# Reading a minibinder's interface with GldD

The starting design is a 64-residue minibinder that lays two helices and their connecting loop against GldD, a gliding motility-associated lipoprotein from Flavobacteriales.

Target sequence: MFKKLAVILLAFSALACSEEAKPKPKGELRLEYPQPHYQAFTNPCAYTFEYSDFAAIADAKQACWYNLRYPKMKANVFITYFQVKNDFDAHVKEVEKMVYGHTIKASAIETKSFSYPEKKVYGNVYELKGESASNIQIFITDSTRHFVTANLYFNTRPKPDSLAPAVDYIKKDLLHMIDTFQWK

Starting binder: QEDDDDEEERARLKFALKLLKQMIIRFEEFFEEGDGDFTEDNIEFYEYYKREYPKIYKEYKAYQ

This is the structural model for those sequences.
């Protein structure tokens, strides 16, 4: 019984890997950037996540703050850590004030909440649309002790049509970062 | 009771100052790395943070 189940599981895993390797006609053939290979971020800090090998992590001036750099797209993700005490709602309000301070140039801000209670990973993704270059702003918290922000900025003004693939590519990586995020 | 509300508001303002300051510092580092090639949007974000910091700082000091 177990041997038959193990063989079936191995066969399904092999087929899944094979199918993921096969090119899809439209989406994969149109990608301007390579498929990412994700790797774990090793650090001494209270959090970890996976990031693309197309990006590079650099230290910032403060411990446990990082830059996730995408030099070929002239983009950077500012990763910032705060240790917090109580007042989670107040912290979220201040983050939102900073996000909504960008509305002068944005035509819309799309907000998506995420909640992984088993890992105590909660937060919001804010996507700024329009002439504001489609920047992405993220906060991640356990609602008690840890507060992380991740903020995407381009060092060149994207025209929406010409840089949409770059924005979509990095957005996929950031959603993967959230999905793999863990407190240590 | 009013003391507790003042302490909460002071803590909120202190966190807002930390957020603003980190964004100012991170943008200045980002501008140095980009050889001064900034978008109009990035300049406006940076100037927004620079304008907000002294306003929040003044409000924060009123609770000390």
């Amino acid at each position: 019984m177990f041997k038959k189940l193990a063989v079936i599981l191995l066969a399904f895993s092999a087929l899944a890997c094979s199918e993921e390797a096969k090119p899809k006609p439209k989406g994969e053939l149109r990608l301007e950037y390579p498929q990412p290979h994700y790797q774990a971020f090793t650090n001494p800090c209270a959090y970890t996540f996976e990031y693309s090998d197309f990006a590079a992590i650099a230290d910032a001036k403060q411990a446990c703050w990082y830059n996730l750099r995408y030099p070929k797209m002239k983009a950077n993700v500012f990763i910032t850590y705060f240790q917090v005490k109580n007042d989670f709602d107040a912290h979220v309000k201040e983050v939102e004030k900073m996000v909504y301070g960008h509305t002068i140039k944005a035509s819309a801000i799309e907000t998506k909440s995420f909640s992984y209670p088993e890992k105590k990973v909660y937060g919001n993704v804010y996507e700024l649309k329009g002439e504001s270059a489609s920047n992405i702003q993220i906060f991640i918290t356990d609602s008690t002790r840890h507060f992380v922000t991740a903020n995407l900025y381009f060092n060149t003004r994207p025209k929406p049509d010409s840089l949409a693939p770059a924005v979509d590519y990095i957005k996929k990586d950031l959603l993967h970062m959230i999905d793999t995020f863990q407190w240590k | 009771q009013e003391d507790d509300d003042d302490e909460e508001e002071r803590a909120r303002l202190k966190f807002a100052l930390k957020l603003l300051k980190q964004m100012i510092i991170r943008f200045e580092e980002f501008f140095e790395e980009g050889d001064g090639d900034f978008t109009e949007d990035n300049i406006e974000f940076y100037e927004y943070y620079k304008r907000e910091y002294p306003k929040i700082y003044k409000e924060y000091k009123a609770y000390q």

The binder's first helix runs along the target's strands and helix, setting F15, L19, M23, F27 and F30 against a surface that includes the target's F78, F82, M98 and Y153. Its second helix brings F45, Y48 and Y49 to the region around the target's H102.

All structures and binding effects here are computed, not measured. Each variant is compared with the reference, the best design so far.

## F30W

Does F30W give the binder better affinity than the starting design has? Yes, better predicted affinity. In the first helix, tryptophan keeps phenylalanine's contacts with the target's N76, F78, Y153 and N155, though not F154 in this model. Its larger ring plausibly covers this partly aromatic patch more fully. The variant becomes the reference.

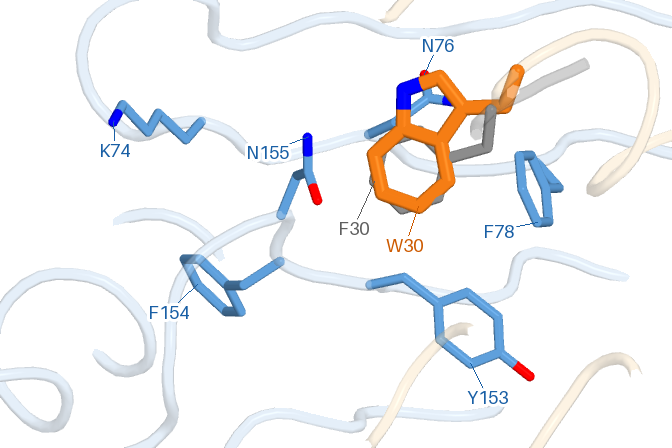
F30W, with the old side chain gray, the new one orange and the target's N76, F78, Y153, F154 and N155 blue. Dashes in these pictures mark polar contacts in a single prediction; the text follows the consensus of the predictions, so the two can differ.

## I25A

What does I25A do to binding? Nothing notable; predicted binding holds steady. This first-helix isoleucine rests against the target's W65, and alanine loses that contact, which appears dispensable. The reference keeps I25.

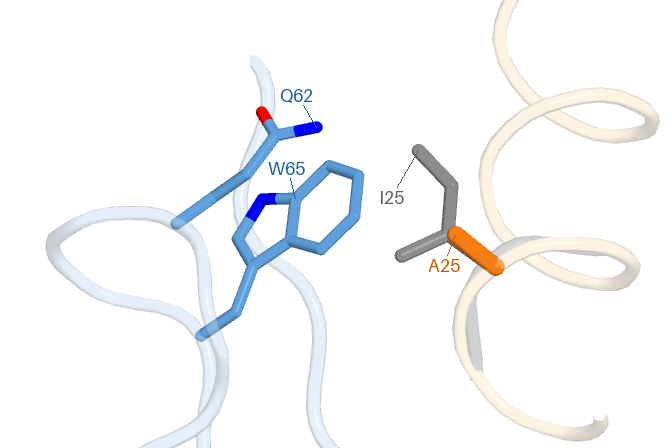
I25A beside the target's Q62 and W65.

## D37E

After D37E, how well does the binder bind? Probably about as well as before, by prediction. This loop residue hydrogen-bonds to the target's N155 through its own backbone, so a longer side chain can leave the bond intact. D37 stays.

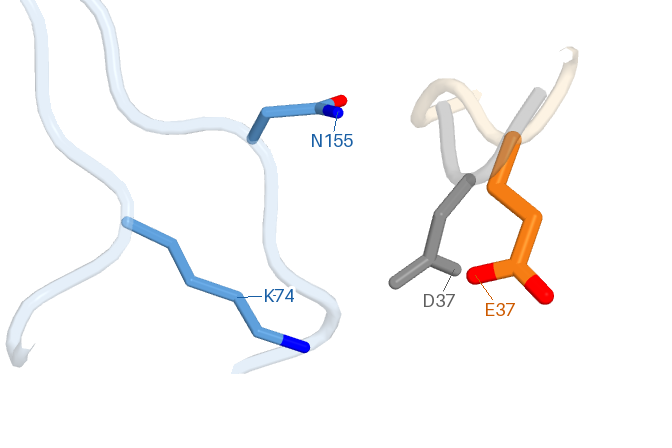
D37E near the target's K74 and N155.

## L19A

Suppose we are deciding whether to order L19A: does it bind better or worse than the reference? Worse; predicted binding drops. From the first helix, leucine reaches the target's F82, E94, V95 and M98, while alanine reaches only M98. The smaller side chain probably leaves a hydrophobic hollow underfilled. L19 stays.

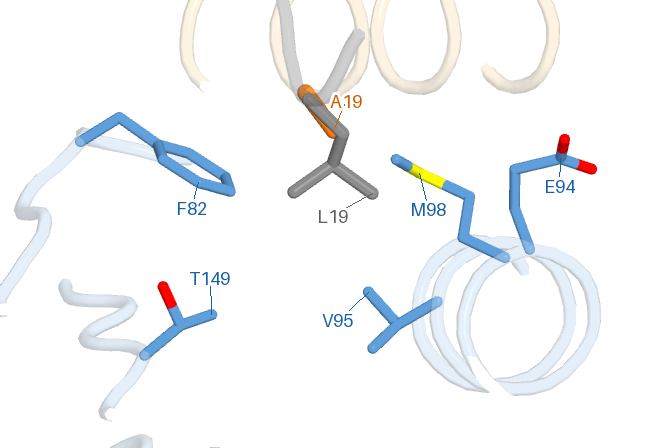
L19A among the target's F82, E94, V95 and M98.

## E40Y

Would E40Y be a stronger or a weaker candidate? Weaker, the prediction suggests. Neither residue at this second-helix position makes lasting contact with the target, yet the binder shifts, rearranging the contacts of its F15 and L19. Local contacts do not explain the move. The reference keeps E40.

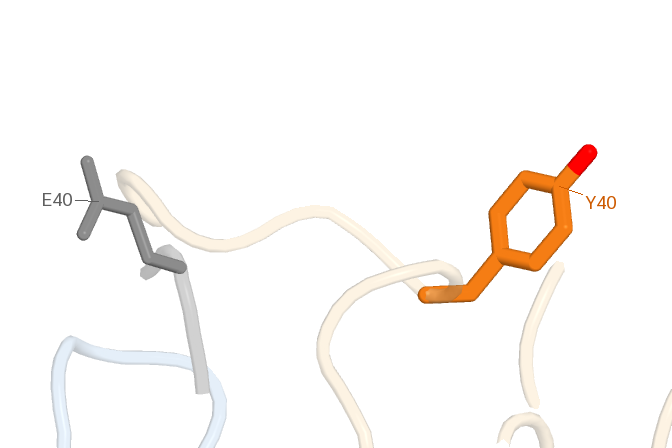
E40Y, with the old binder laid onto the new pose and no target residue near enough to draw.

## K18M

Does K18M improve affinity over the reference? Yes, predicted affinity is better. Both side chains lie against the target's F82 from the first helix, but methionine is uncharged and probably suits an aromatic neighbor better. The binder's T39 also gains a backbone hydrogen bond to the target's N155. K18M joins F30W in the reference.

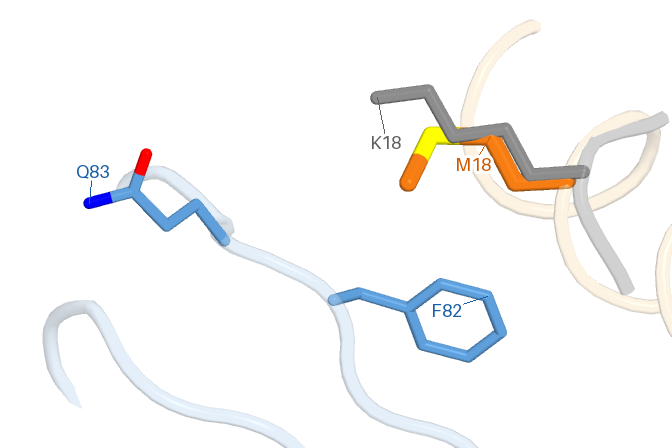
K18M beside the target's F82 and Q83.

## R26Y

What does R26Y do to binding? It greatly weakens predicted binding. This first-helix arginine lies against the target's W65 and F78 and hydrogen-bonds to N67, T80 and the backbone of Y66 and I79. Tyrosine touches more residues and keeps the backbone bonds, but loses those to N67 and T80. A lone hydroxyl apparently cannot replace arginine's spread of donors. R26 stays.

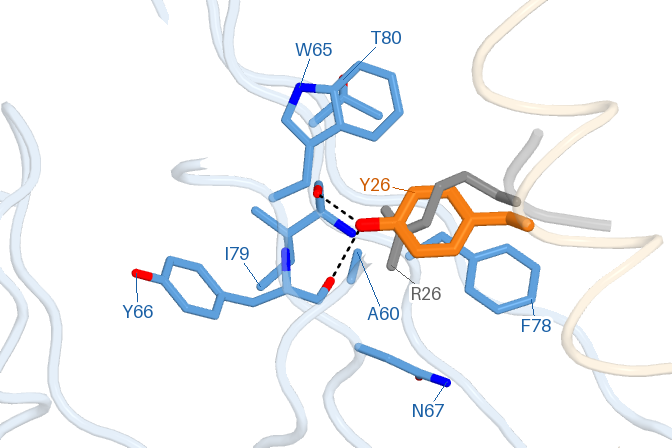
R26Y among the target's W65, Y66, N67, F78, I79 and T80.

## R26G

After R26G, how well does the binder bind? Far less well, the prediction says. Glycine only grazes the target's F78 and makes none of arginine's hydrogen bonds; it may also loosen the helix. With both a ring and an empty space faring badly, the polar network looks like the common loss. The reference is unchanged.

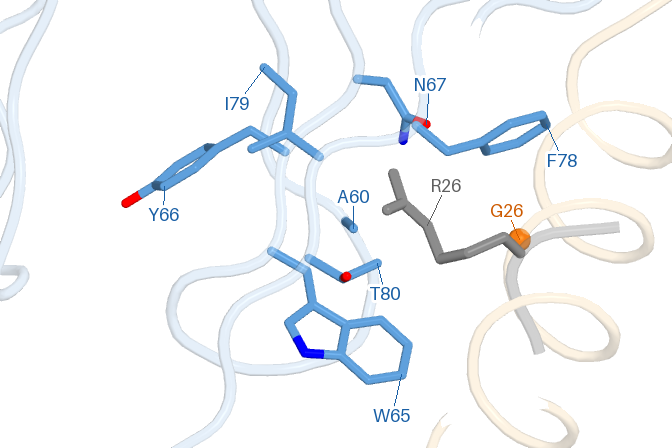
R26G with the target's W65, Y66, N67, F78, I79 and T80.

## E29D

If we order E29D, should we expect better or worse binding? Neither; it is predicted to be about the same. In the first helix, glutamate hydrogen-bonds to the backbone of the target's K61, whereas the shorter aspartate forms a salt bridge with that lysine. The exchange seems even, and E29 stays.

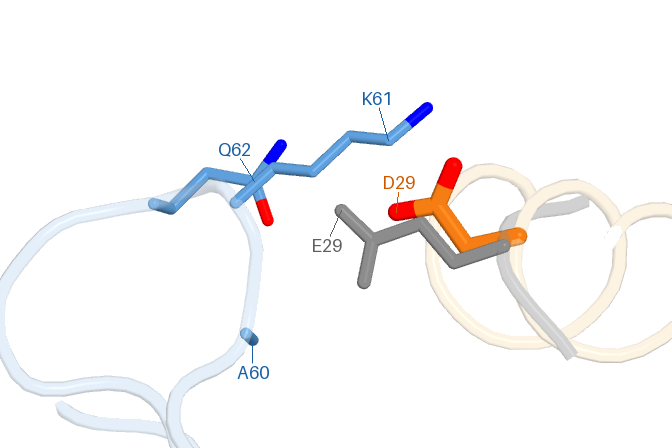
E29D beside the target's A60, K61 and Q62.

## L19A alongside K18M

Would L19A be a stronger or a weaker candidate now that its neighbor is methionine? Weaker, it seems from the model. Alanine touches the target's M98 but gives up F82, E94 and V95, and the binder's M23 loses M98. The neighboring methionine apparently cannot make up for leucine's bulk, so L19 remains.

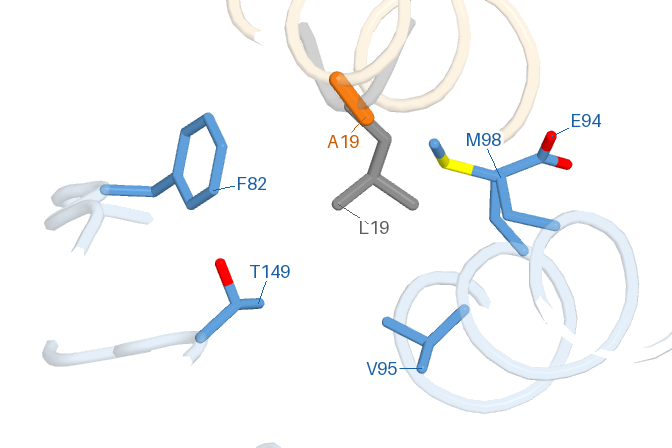
L19A with the target's F82, E94, V95 and M98.

## F38A

Does F38A give better affinity than the reference has? No, about equal predicted affinity. The loop phenylalanine leans on the target's N155, which alanine merely brushes. The ring seems to contribute little there, and the reference keeps F38.

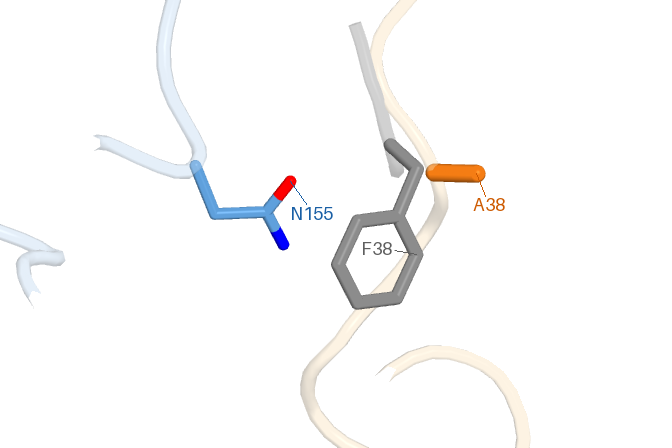
F38A next to the target's N155.

## G34L

What does G34L do to binding? It strengthens predicted binding. Glycine, at the end of the first helix, has no lasting target contact, while leucine reaches the target's N155. The binder's D41 also picks up the target's A133. Added surface may explain the gain, as may leucine's greater preference for a helix. G34L enters the reference.

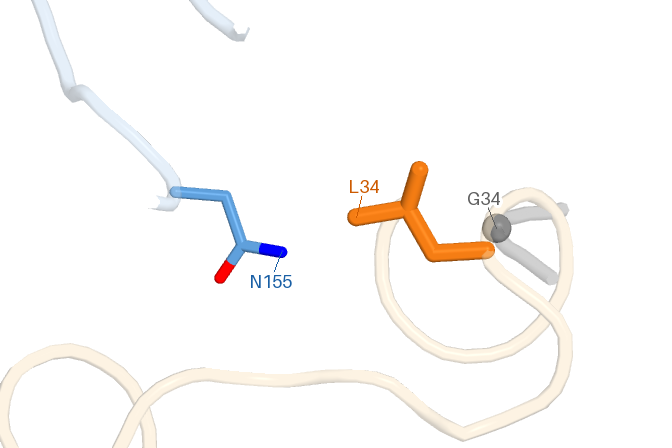
G34L next to the target's N155.

## A16R

After A16R, how well does the binder bind? Probably about as well as before, going by the model. In the first helix, alanine touches the target's E94. Arginine adds a salt bridge to it but also brings positive charge close to the target's K97, so attraction and repulsion may cancel. A16 stays.

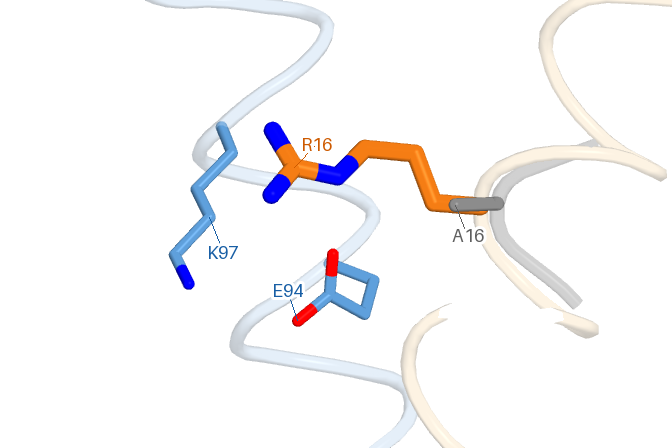
A16R with the target's E94 and K97.

## N42H

Were we to order N42H, would it bind better or worse? Worse; computed binding drops. This second-helix asparagine hydrogen-bonds to the target's N155 and the backbone of F154. Histidine keeps the F154 bond but only rests against N155. The binder's Q22 and R26 also lose their bonds to the target's T80, and its T39 loses one to N155. The ring may fit this polar site poorly. N42 stays.

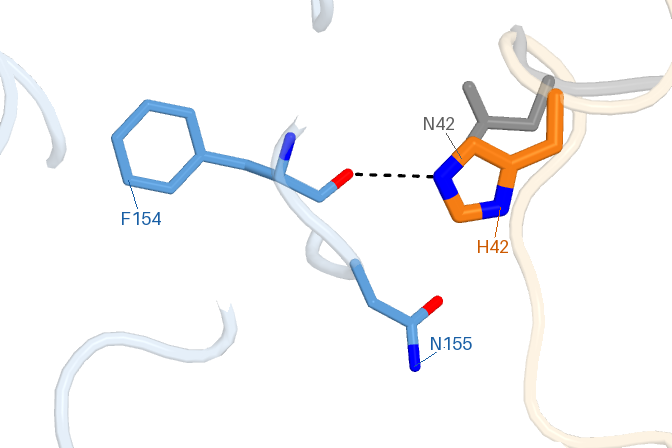
N42H by the target's F154 and N155, with the old binder laid onto the new pose.

## Y48A

Would Y48A be a stronger or a weaker candidate? Neither; it is predicted to be equivalent. The second-helix tyrosine covers the target's G101 and H102, and alanine loses both. These contacts seem to matter little, although a new salt bridge from the binder's E44 to the target's K105 may compensate. Y48 stays.

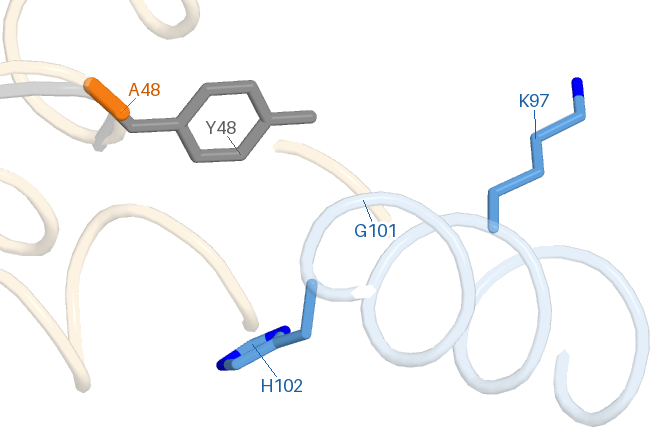
Y48A near the target's K97, G101 and H102.

## Q22N

Does Q22N bring better affinity? No, predicted affinity is about equal. The shorter amide in the first helix still touches the target's W65 and T80 but loses F82 and the hydrogen bond to T80. The binder's F15, L20 and M23 gain contacts, perhaps offsetting that. Q22 stays.

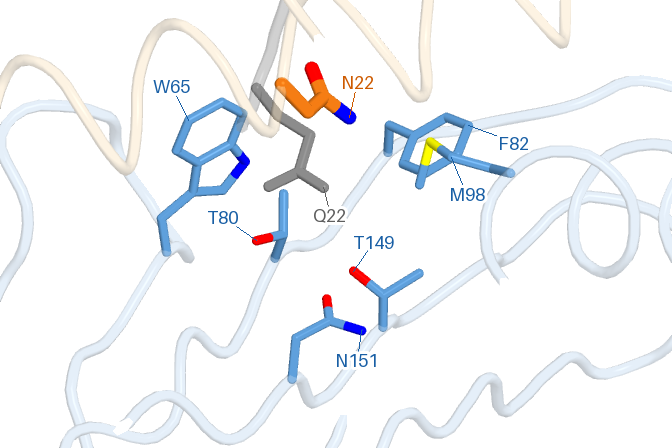
Q22N with the target's W65, T80 and F82.

## W30F

What does going back with W30F do to binding? It weakens predicted binding. Phenylalanine keeps the target's N76, F78 and N155 but loses Y153 and F154, both of which tryptophan touches in this reference. The larger ring is thus favored in both directions, and W30 stays.

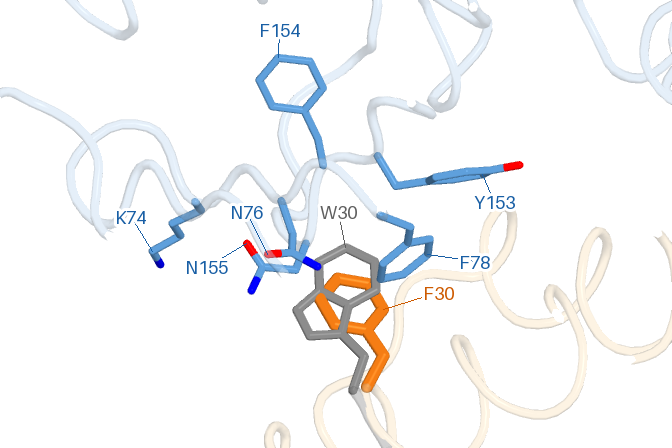
W30F among the target's N76, F78, Y153, F154 and N155.

## The resulting design

The best design carries K18M, F30W and G34L. It is predicted to bind far better than the start, with a confidently modelled interface.

Final binder: QEDDDDEEERARLKFALMLLKQMIIRFEEWFEELDGDFTEDNIEFYEYYKREYPKIYKEYKAYQ

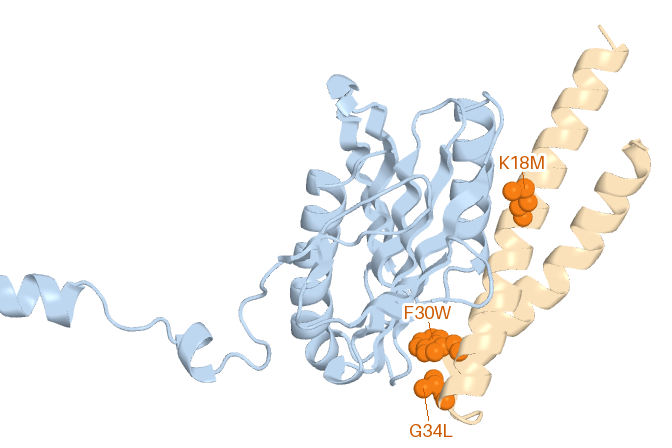
The final complex, with the target pale blue, the binder pale orange and the side chains changed from the start as orange spheres.

## What GldD wants from a binder

The predictions favor a first helix that combines hydrophobic coverage with a polar anchor. Binder position 19 needs leucine's bulk against the target's F82 and V95, position 18 prefers methionine to lysine beside F82, and position 30 prefers tryptophan over F78 and Y153. The anchor is arginine at 26, bonded to the target's N67, T80 and nearby backbone. Around the target's N155, the models favor leucine at binder position 34 and the small amide of asparagine at 42.

The binder's F15, M23, F27, F45 and Y49 also line the interface, but their importance is untested. Positions 16, 22, 25, 29, 37, 38 and 48 each tolerate the substitution tried, without gain.

The predictions argue against shrinking L19, trading R26 for tyrosine or glycine, and placing histidine at 42. They also disfavor tyrosine at 40, even though that position makes no lasting contact with the target.